The target was a glutaredoxin domain-containing protein from an unclassified Alteromonas.

Target sequence: MKGETMFSLKKRRQKQRNALVSKAISKNSSEVTPGYEGLTLYHRKTCPFCRYVASYLKSKQLVLATRDITMRAAYAEELIKQGGKRQVPCLRIEQGSKVKWLYESADIVAYIEKYKPA

Starting nanobody, numbered sequentially along the chain: QLQLVETGGGLVKPGGSLRLSCVVSGFSVHENPMAWVRQAPGKELEWVSTIIVLIGETYYEDSVRGRFTISTDNAKNTLYLQMSSLKPEDTAVYYCARDRGSGDSIKGGLDPWGQGTQVTVSS

Predicted starting complex, target first:
Amino acid sequence: MKGETMFSLKKRRQKQRNALVSKAISKNSSEVTPGYEGLTLYHRKTCPFCRYVASYLKSKQLVLATRDITMRAAYAEELIKQGGKRQVPCLRIEQGSKVKWLYESADIVAYIEKYKPA
Amino acid sequence: QLQLVETGGGLVKPGGSLRLSCVVSGFSVHENPMAWVRQAPGKELEWVSTIIVLIGETYYEDSVRGRFTISTDNAKNTLYLQMSSLKPEDTAVYYCARDRGSGDSIKGGLDPWGQGTQVTVSS
Repeated sequence: MKGETMFSLKKRRQKQRNALVSKAISKNSSEVTPGYEGLTLYHRKTCPFCRYVASYLKSKQLVLATRDITMRAAYAEELIKQGGKRQVPCLRIEQGSKVKWLYESADIVAYIEKYKPA
Repeated sequence: QLQLVETGGGLVKPGGSLRLSCVVSGFSVHENPMAWVRQAPGKELEWVSTIIVLIGETYYEDSVRGRFTISTDNAKNTLYLQMSSLKPEDTAVYYCARDRGSGDSIKGGLDPWGQGTQVTVSS
């Protein structure tokens, strides 16, 4: 079923410990909704489910950090090496020293719906 | 409590039409991608169509494109599949589900926990 895979059923590092990189991302994410800095959405503009998650966030007036995997090879490499597969949308979740990777758009939205900002 | 209840199936001659309905409780069809899937006797589940209301887009499996139309009714939290020009190959149990949006497979994104509705296309 190629159609479902394409639509998946279907859009900037372990660098949390790297404070310099975190500060650069924080500057880029100065528009990130306060309390949501631990969430990063990996995406691709042509992915319908990535656009779905983006539209959901807009409807809740939430802004997250994003990493477009077609704009930087490093983002795709992070997703593959650390997350486990080259699939978007994917939400990278930092909770203290733990990092989780959540790959299904329905699970991403459900997680954000219940998320309690720090 | 998530619940999806499919209705509208039946026996129809080739070339005929049916409209399937799926009443959803526990979540919004407008805020969640929704899909129809089907299973013919002895076959695996097959994705049929997806609607993503938040972005205004619909998607169809090639064999049904132009014959089937997926839609929603916001006031009734209901998903529809309008089927026309039905063929014997469309014979299956039809399920509605929330489309969980994975590039891997449809198995993690299916919530067709009602009984489904039987569509039989036969002379």

All structures and effects on binding were computed rather than measured, and reflect a prediction model's assessment of the interface.

## Mutant 1: Gly101 and Ser102

Leucines in place of the binder's Gly101 and Ser102 were predicted to be strongly deleterious. In CDR3, Gly101 had formed a backbone-to-backbone hydrogen bond with target Ser105, while Ser102 rested against target Glu104. The mutant could not be placed reliably, possibly because the larger side chains crowded this close approach. The starting design remained the current lead.

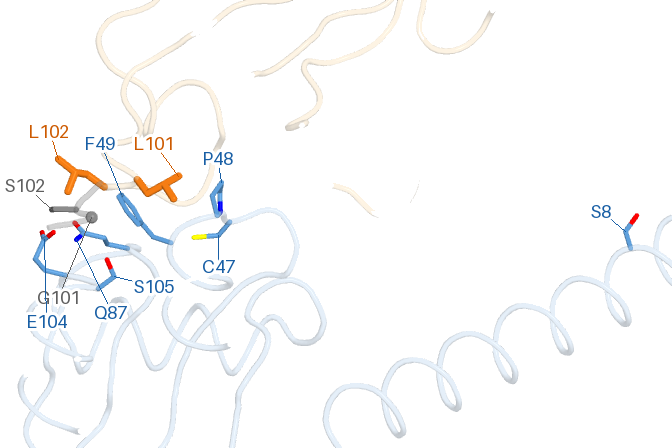
Leucines in place of Gly101 and Ser102, with old side chains gray, new ones orange and target residues, including Glu104 and Ser105, blue. Here and below, any dashes link polar atoms that lie close in one sampled model; only those that persist from model to model count as bonds in the text.

## Mutant 2: Ile52 and Ser105

With serine in place of Ile52 and leucine in place of Ser105, the binder ranked lower. Ile52 in CDR2 had packed against target Pro48, Phe49 and Tyr52, whereas binder Ser105 had no consistent partner. Loss of hydrophobic packing was a plausible cause, but the mutations were not separated and the new pose was uncertain.

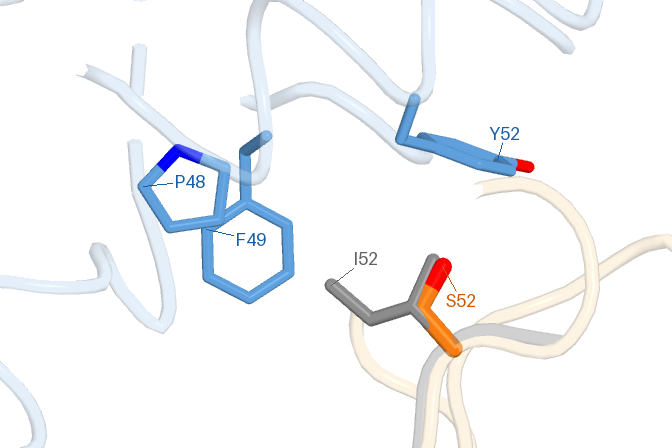
Serine in place of Ile52, overlaid on the earlier pose beside target Pro48, Phe49 and Tyr52.

## Mutant 3: Glu57

Valine in place of Glu57 was expected to hurt binding. This CDR2 glutamate had formed a salt bridge with target Arg51. No dependable pose emerged, but valine cannot supply that charge pairing, which probably accounted for the decline.

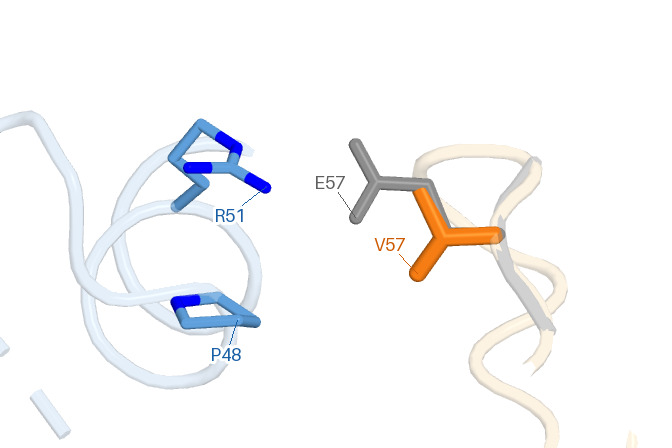
Valine in place of Glu57, overlaid on the earlier pose near target Pro48 and Arg51.

## Mutant 4: Ile106

With phenylalanine in place of Ile106, computed binding went up. The CDR3 isoleucine had only grazed target Glu4, whereas phenylalanine lay against target Pro48 and Phe49, whose rings likely suited an aromatic partner. The pose also shifted, adding a backbone hydrogen bond from binder Gly103 to target Val88 and a salt bridge from binder Asp104 to target Arg44. This mutant became the current lead.

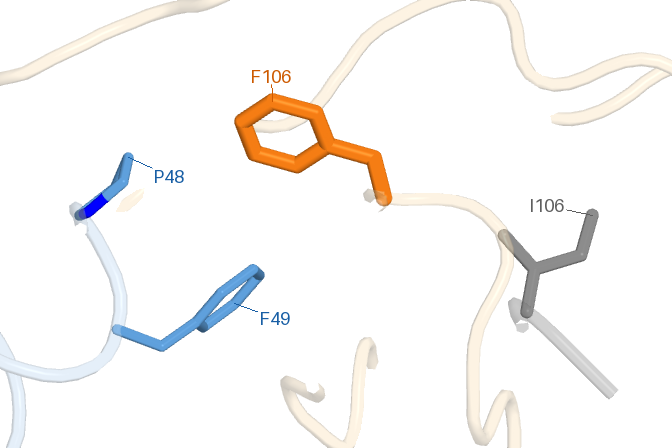
Phenylalanine in place of Ile106 beside target Pro48 and Phe49, with the old binder overlaid on the new pose.

## Mutant 5: Ile52 and Leu54

Phenylalanine in place of Ile52, together with isoleucine in place of Leu54, was predicted to be damaging. Position 52 still contacted target Pro48, Phe49 and Tyr52. Position 54 retained target Tyr52 but lost its packing against Ser55 and Tyr56 and its backbone hydrogen bond to Ser55. Either change in shape could have unsettled CDR2.

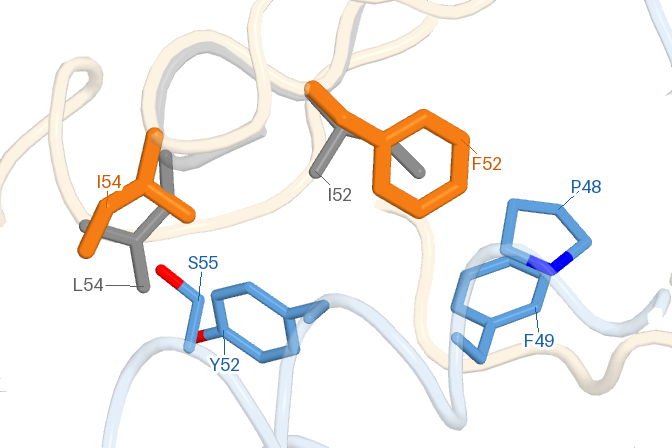
Phenylalanine in place of Ile52 and isoleucine in place of Leu54, near target Pro48, Phe49, Tyr52 and Ser55.

## Mutant 6: Arg100

Glutamine in place of Arg100 sent computed binding sharply down. This CDR3 arginine had formed salt bridges with target Glu104 and Asp107, packed against Ala106 and hydrogen-bonded through its backbone to target Ser105 and Ala106. The mutant's position was unresolved, but removing a positive charge from this acidic patch was a likely cause.

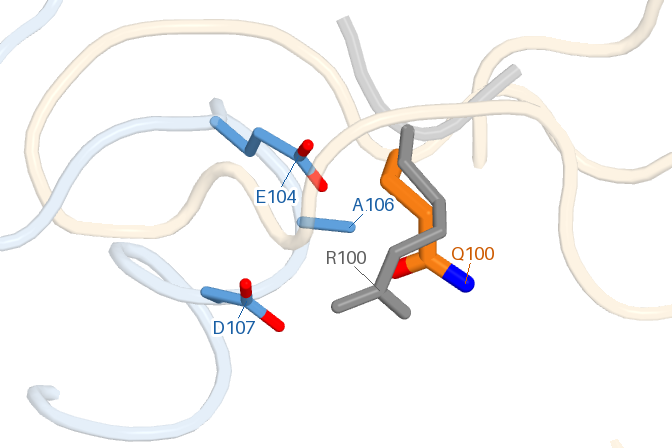
Glutamine in place of Arg100, overlaid on the earlier pose near target Glu104, Ala106 and Asp107.

## Mutant 7: Gly101 and Gly103

A mutant with phenylalanine in place of Gly101 and methionine in place of Gly103 ranked far lower and had no reliable placement. The glycines had hydrogen-bonded to the target backbone at Ser105 and Val88, respectively. Glycine's small size and conformational freedom may have permitted these approaches, although neither mutation was assessed alone.

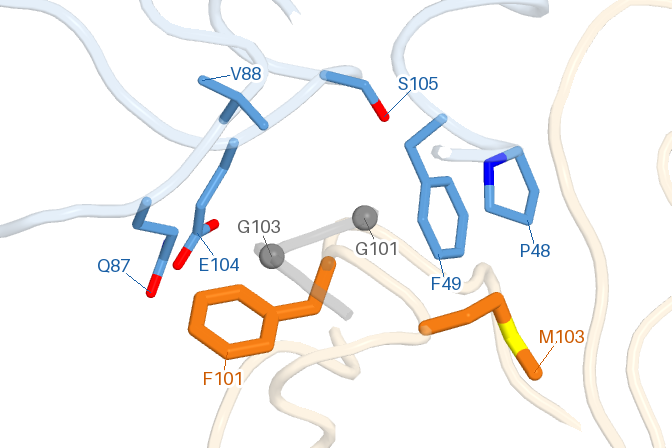
Phenylalanine in place of Gly101 and methionine in place of Gly103, overlaid on the earlier pose near target Val88 and Ser105.

## Mutant 8: Asp99 and Ser105

Asparagine in place of Asp99 and aspartate in place of binder Ser105 were jointly predicted to be beneficial. As before, position 99 rested against target Phe49 and position 105 only brushed it, so the contacts did not explain the gain. The pair, which moved a negative charge along CDR3, was carried forward in the current lead.

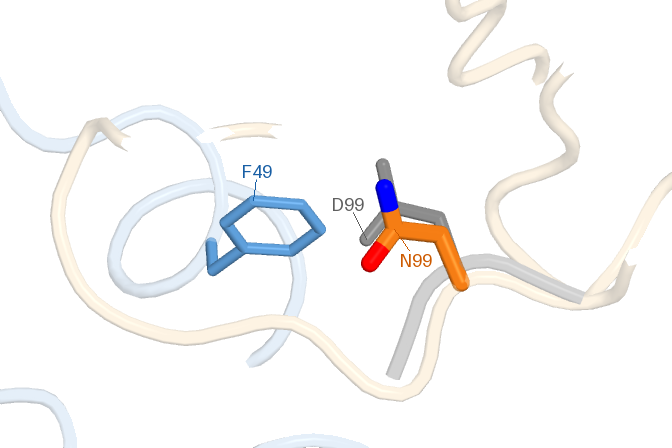
Asparagine in place of Asp99 beside target Phe49, with the old binder overlaid on the new pose.

## Mutant 9: Gly109

Serine in place of Gly109 was predicted to be neutral. A marginal CDR3 contact with target Glu104 became a hydrogen bond, perhaps worth little more than the bonds to water it would replace. The mutation was not retained.

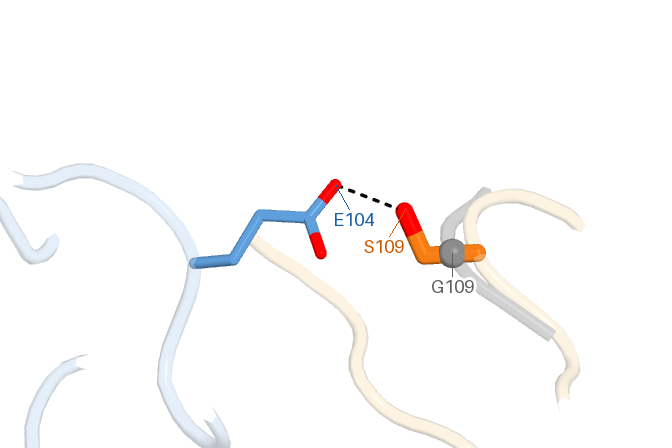
Serine in place of Gly109, beside target Glu104.

## Mutant 10: Pro33

Isoleucine in place of Pro33 ranked below the current lead. Both residues packed from CDR1 against target Phe49 and Tyr52, so the contacts offered no clear reason. Proline's compact ring may have fitted these aromatics better or helped to hold the loop's shape.

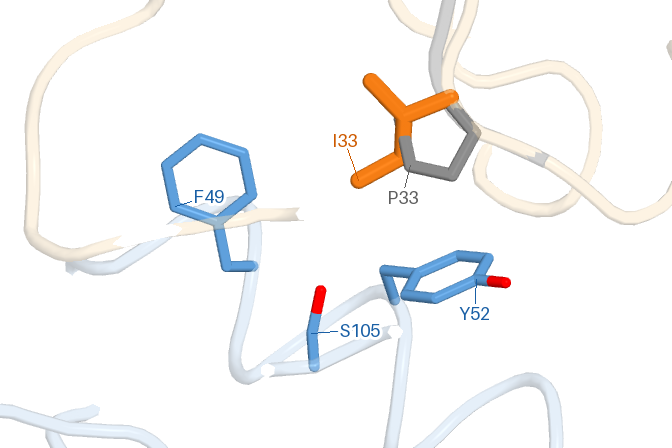
Isoleucine in place of Pro33, with target Phe49, Tyr52 and Ser105.

## Mutant 11: Ile52 and Gly103

Combining tryptophan in place of Ile52 with valine in place of Gly103 was expected to hurt binding severely. In the current lead, Ile52 sat against target Pro48 and Tyr52, and Gly103 bonded to the backbone of target Val88. Added bulk at either site could have obstructed the fit, but the modelled complex was too uncertain to show this.

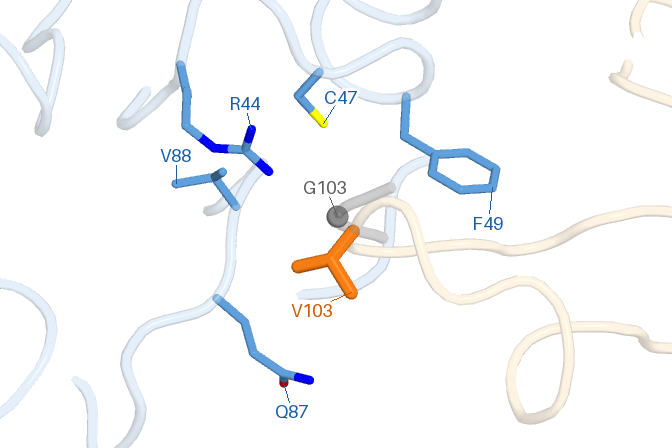
Valine in place of Gly103, near target Arg44, Gln87 and Val88.

## Mutant 12: Arg100

With histidine in place of Arg100, computed binding went down. Histidine kept a backbone hydrogen bond to target Ser105 and contact with Ala106, but lost the backbone-to-backbone bonds and the salt bridges to target Glu104 and Asp107. A new hydrogen bond from binder Ser102 to target Glu104 apparently did not compensate. Like the glutamine result, this suggested a preference for a long, positively charged side chain.

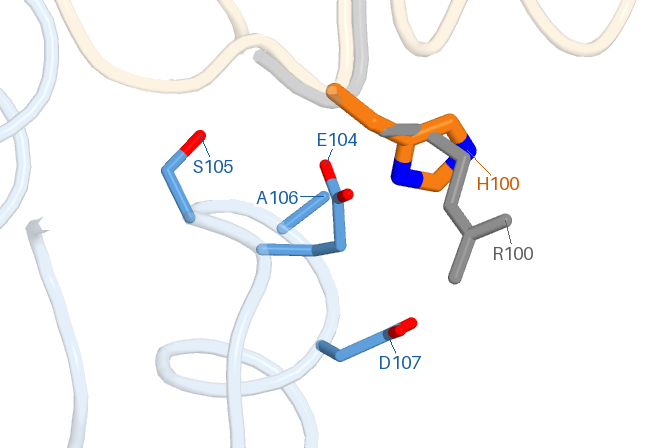
Histidine in place of Arg100, with target Glu104, Ser105, Ala106 and Asp107.

## Mutant 13: Ser102

Threonine in place of Ser102 was predicted to be tolerated, with little change in rank. The pose shifted, and the residue exchanged a hydrogen bond and packing with target Gln87 for packing against target Glu104. The trade appeared roughly even, and serine was kept.

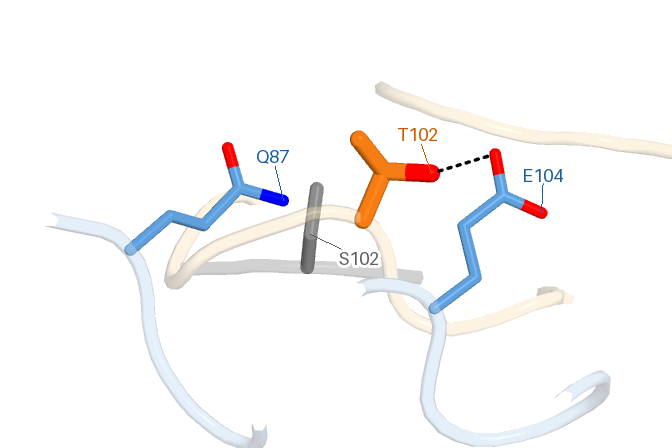
Threonine in place of Ser102 near target Gln87 and Glu104, with the old binder overlaid on the new pose.

## Mutant 14: Leu54

Threonine in place of Leu54 was predicted to be advantageous. It preserved the backbone hydrogen bond to target Ser55 but gave up leucine's packing against target Tyr52, Ser55 and Tyr56. The contacts alone did not account for the improvement, though a smaller, polar residue may have suited this part of CDR2. The mutation joined the current lead.

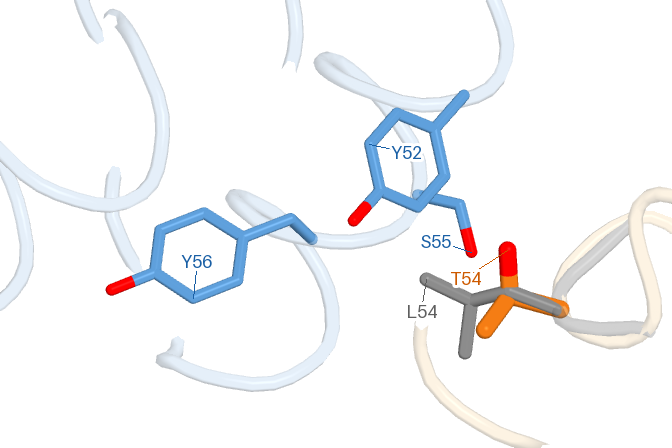
Threonine in place of Leu54, near target Tyr52, Ser55 and Tyr56.

## Mutant 15: Pro33

Methionine in place of Pro33 ranked much lower. It still contacted target Phe49 and Tyr52, but binder Ile52 lost its packing against Phe49. As with isoleucine here, a larger residue lacking proline's rigidity may have disturbed the fit around the aromatics.

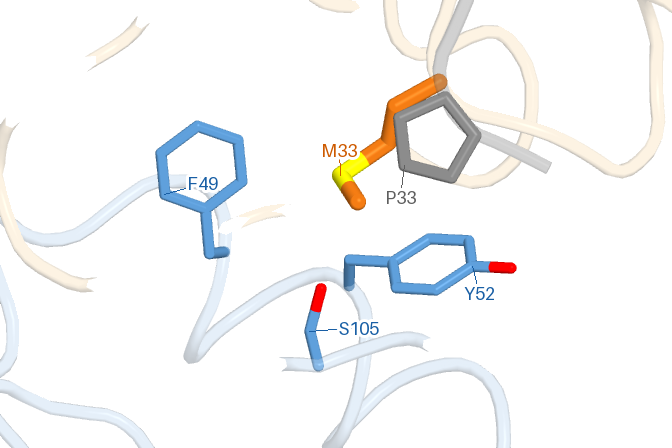
Methionine in place of Pro33, with target Phe49, Tyr52 and Ser105.

## Mutant 16: Glu31

Leucine in place of Glu31 left computed binding about the same. This CDR1 position hydrogen-bonded to target Tyr52 through its backbone in both designs, which probably explained why the side chain mattered little. The current lead kept glutamate.

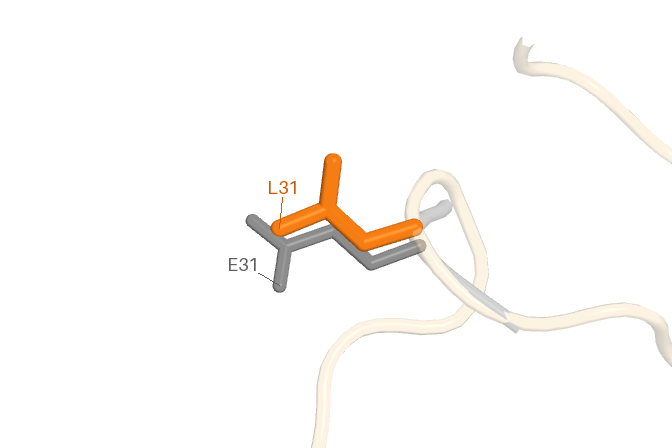
Leucine in place of Glu31, with no target residue near enough to be drawn.

## Mutant 17: Pro33 and Gly103

Leucine in place of Pro33 plus phenylalanine in place of Gly103 was predicted to be highly damaging. Pro33 had rested on target Phe49 and Tyr52, and Gly103 had bonded to the backbone of target Val88. Crowding at either position was plausible, but no trustworthy pose was obtained and the effects could not be separated.

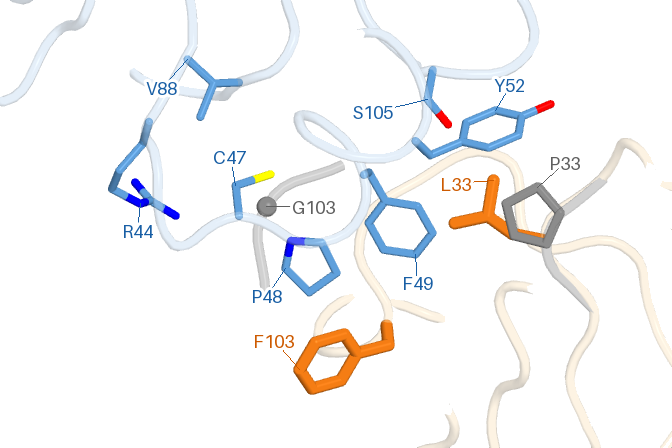
Leucine in place of Pro33 and phenylalanine in place of Gly103, overlaid on the earlier pose near target Phe49, Tyr52 and Val88.

## Final design and target preferences

Mutant 14 was the best design overall and ranked far above the start, with a moderately confident predicted interface. It differed from the start in carrying Thr54, Asn99, Asp105 and Phe106.

Final sequence: QLQLVETGGGLVKPGGSLRLSCVVSGFSVHENPMAWVRQAPGKELEWVSTIIVTIGETYYEDSVRGRFTISTDNAKNTLYLQMSSLKPEDTAVYYCARNRGSGDDFKGGLDPWGQGTQVTVSS

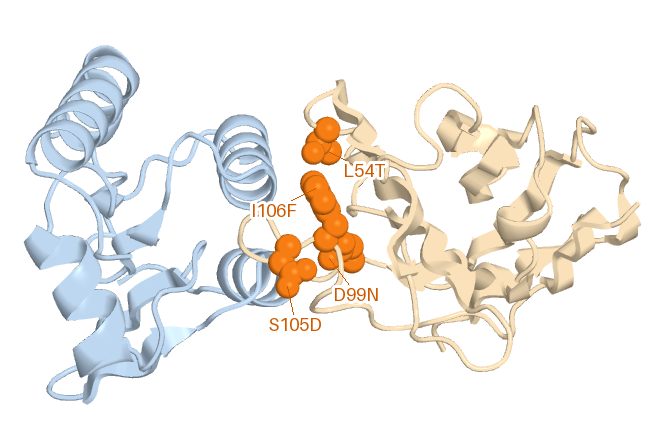
The final complex, with the target pale blue, the binder pale orange and side chains that differ from the start as orange spheres.

The predictions favored a binder that covered target Pro48, Phe49 and Tyr52 with closely fitting nonpolar residues: proline at 33, isoleucine at 52 and an aromatic ring at 106. Around this patch they favored complementary charges, with binder Glu57 opposite target Arg51 and binder Arg100 near target Glu104 and Asp107, of which Asp107 held the salt bridge in the final model. Binder Asp104 also paired with target Arg44, but was never varied.

Glycines at binder positions 101 and 103 appeared to suit the close approach to the target backbone, although that evidence came only from double mutants. Threonine was preferred to leucine at 54, Asn99 and Asp105 were favored as a pair, and positions 31, 102 and 109 tolerated the single mutations tried. The predictions argued against removing the charge at 57 or 100, replacing Pro33 with larger residues, or adding bulky side chains across positions 101 to 103.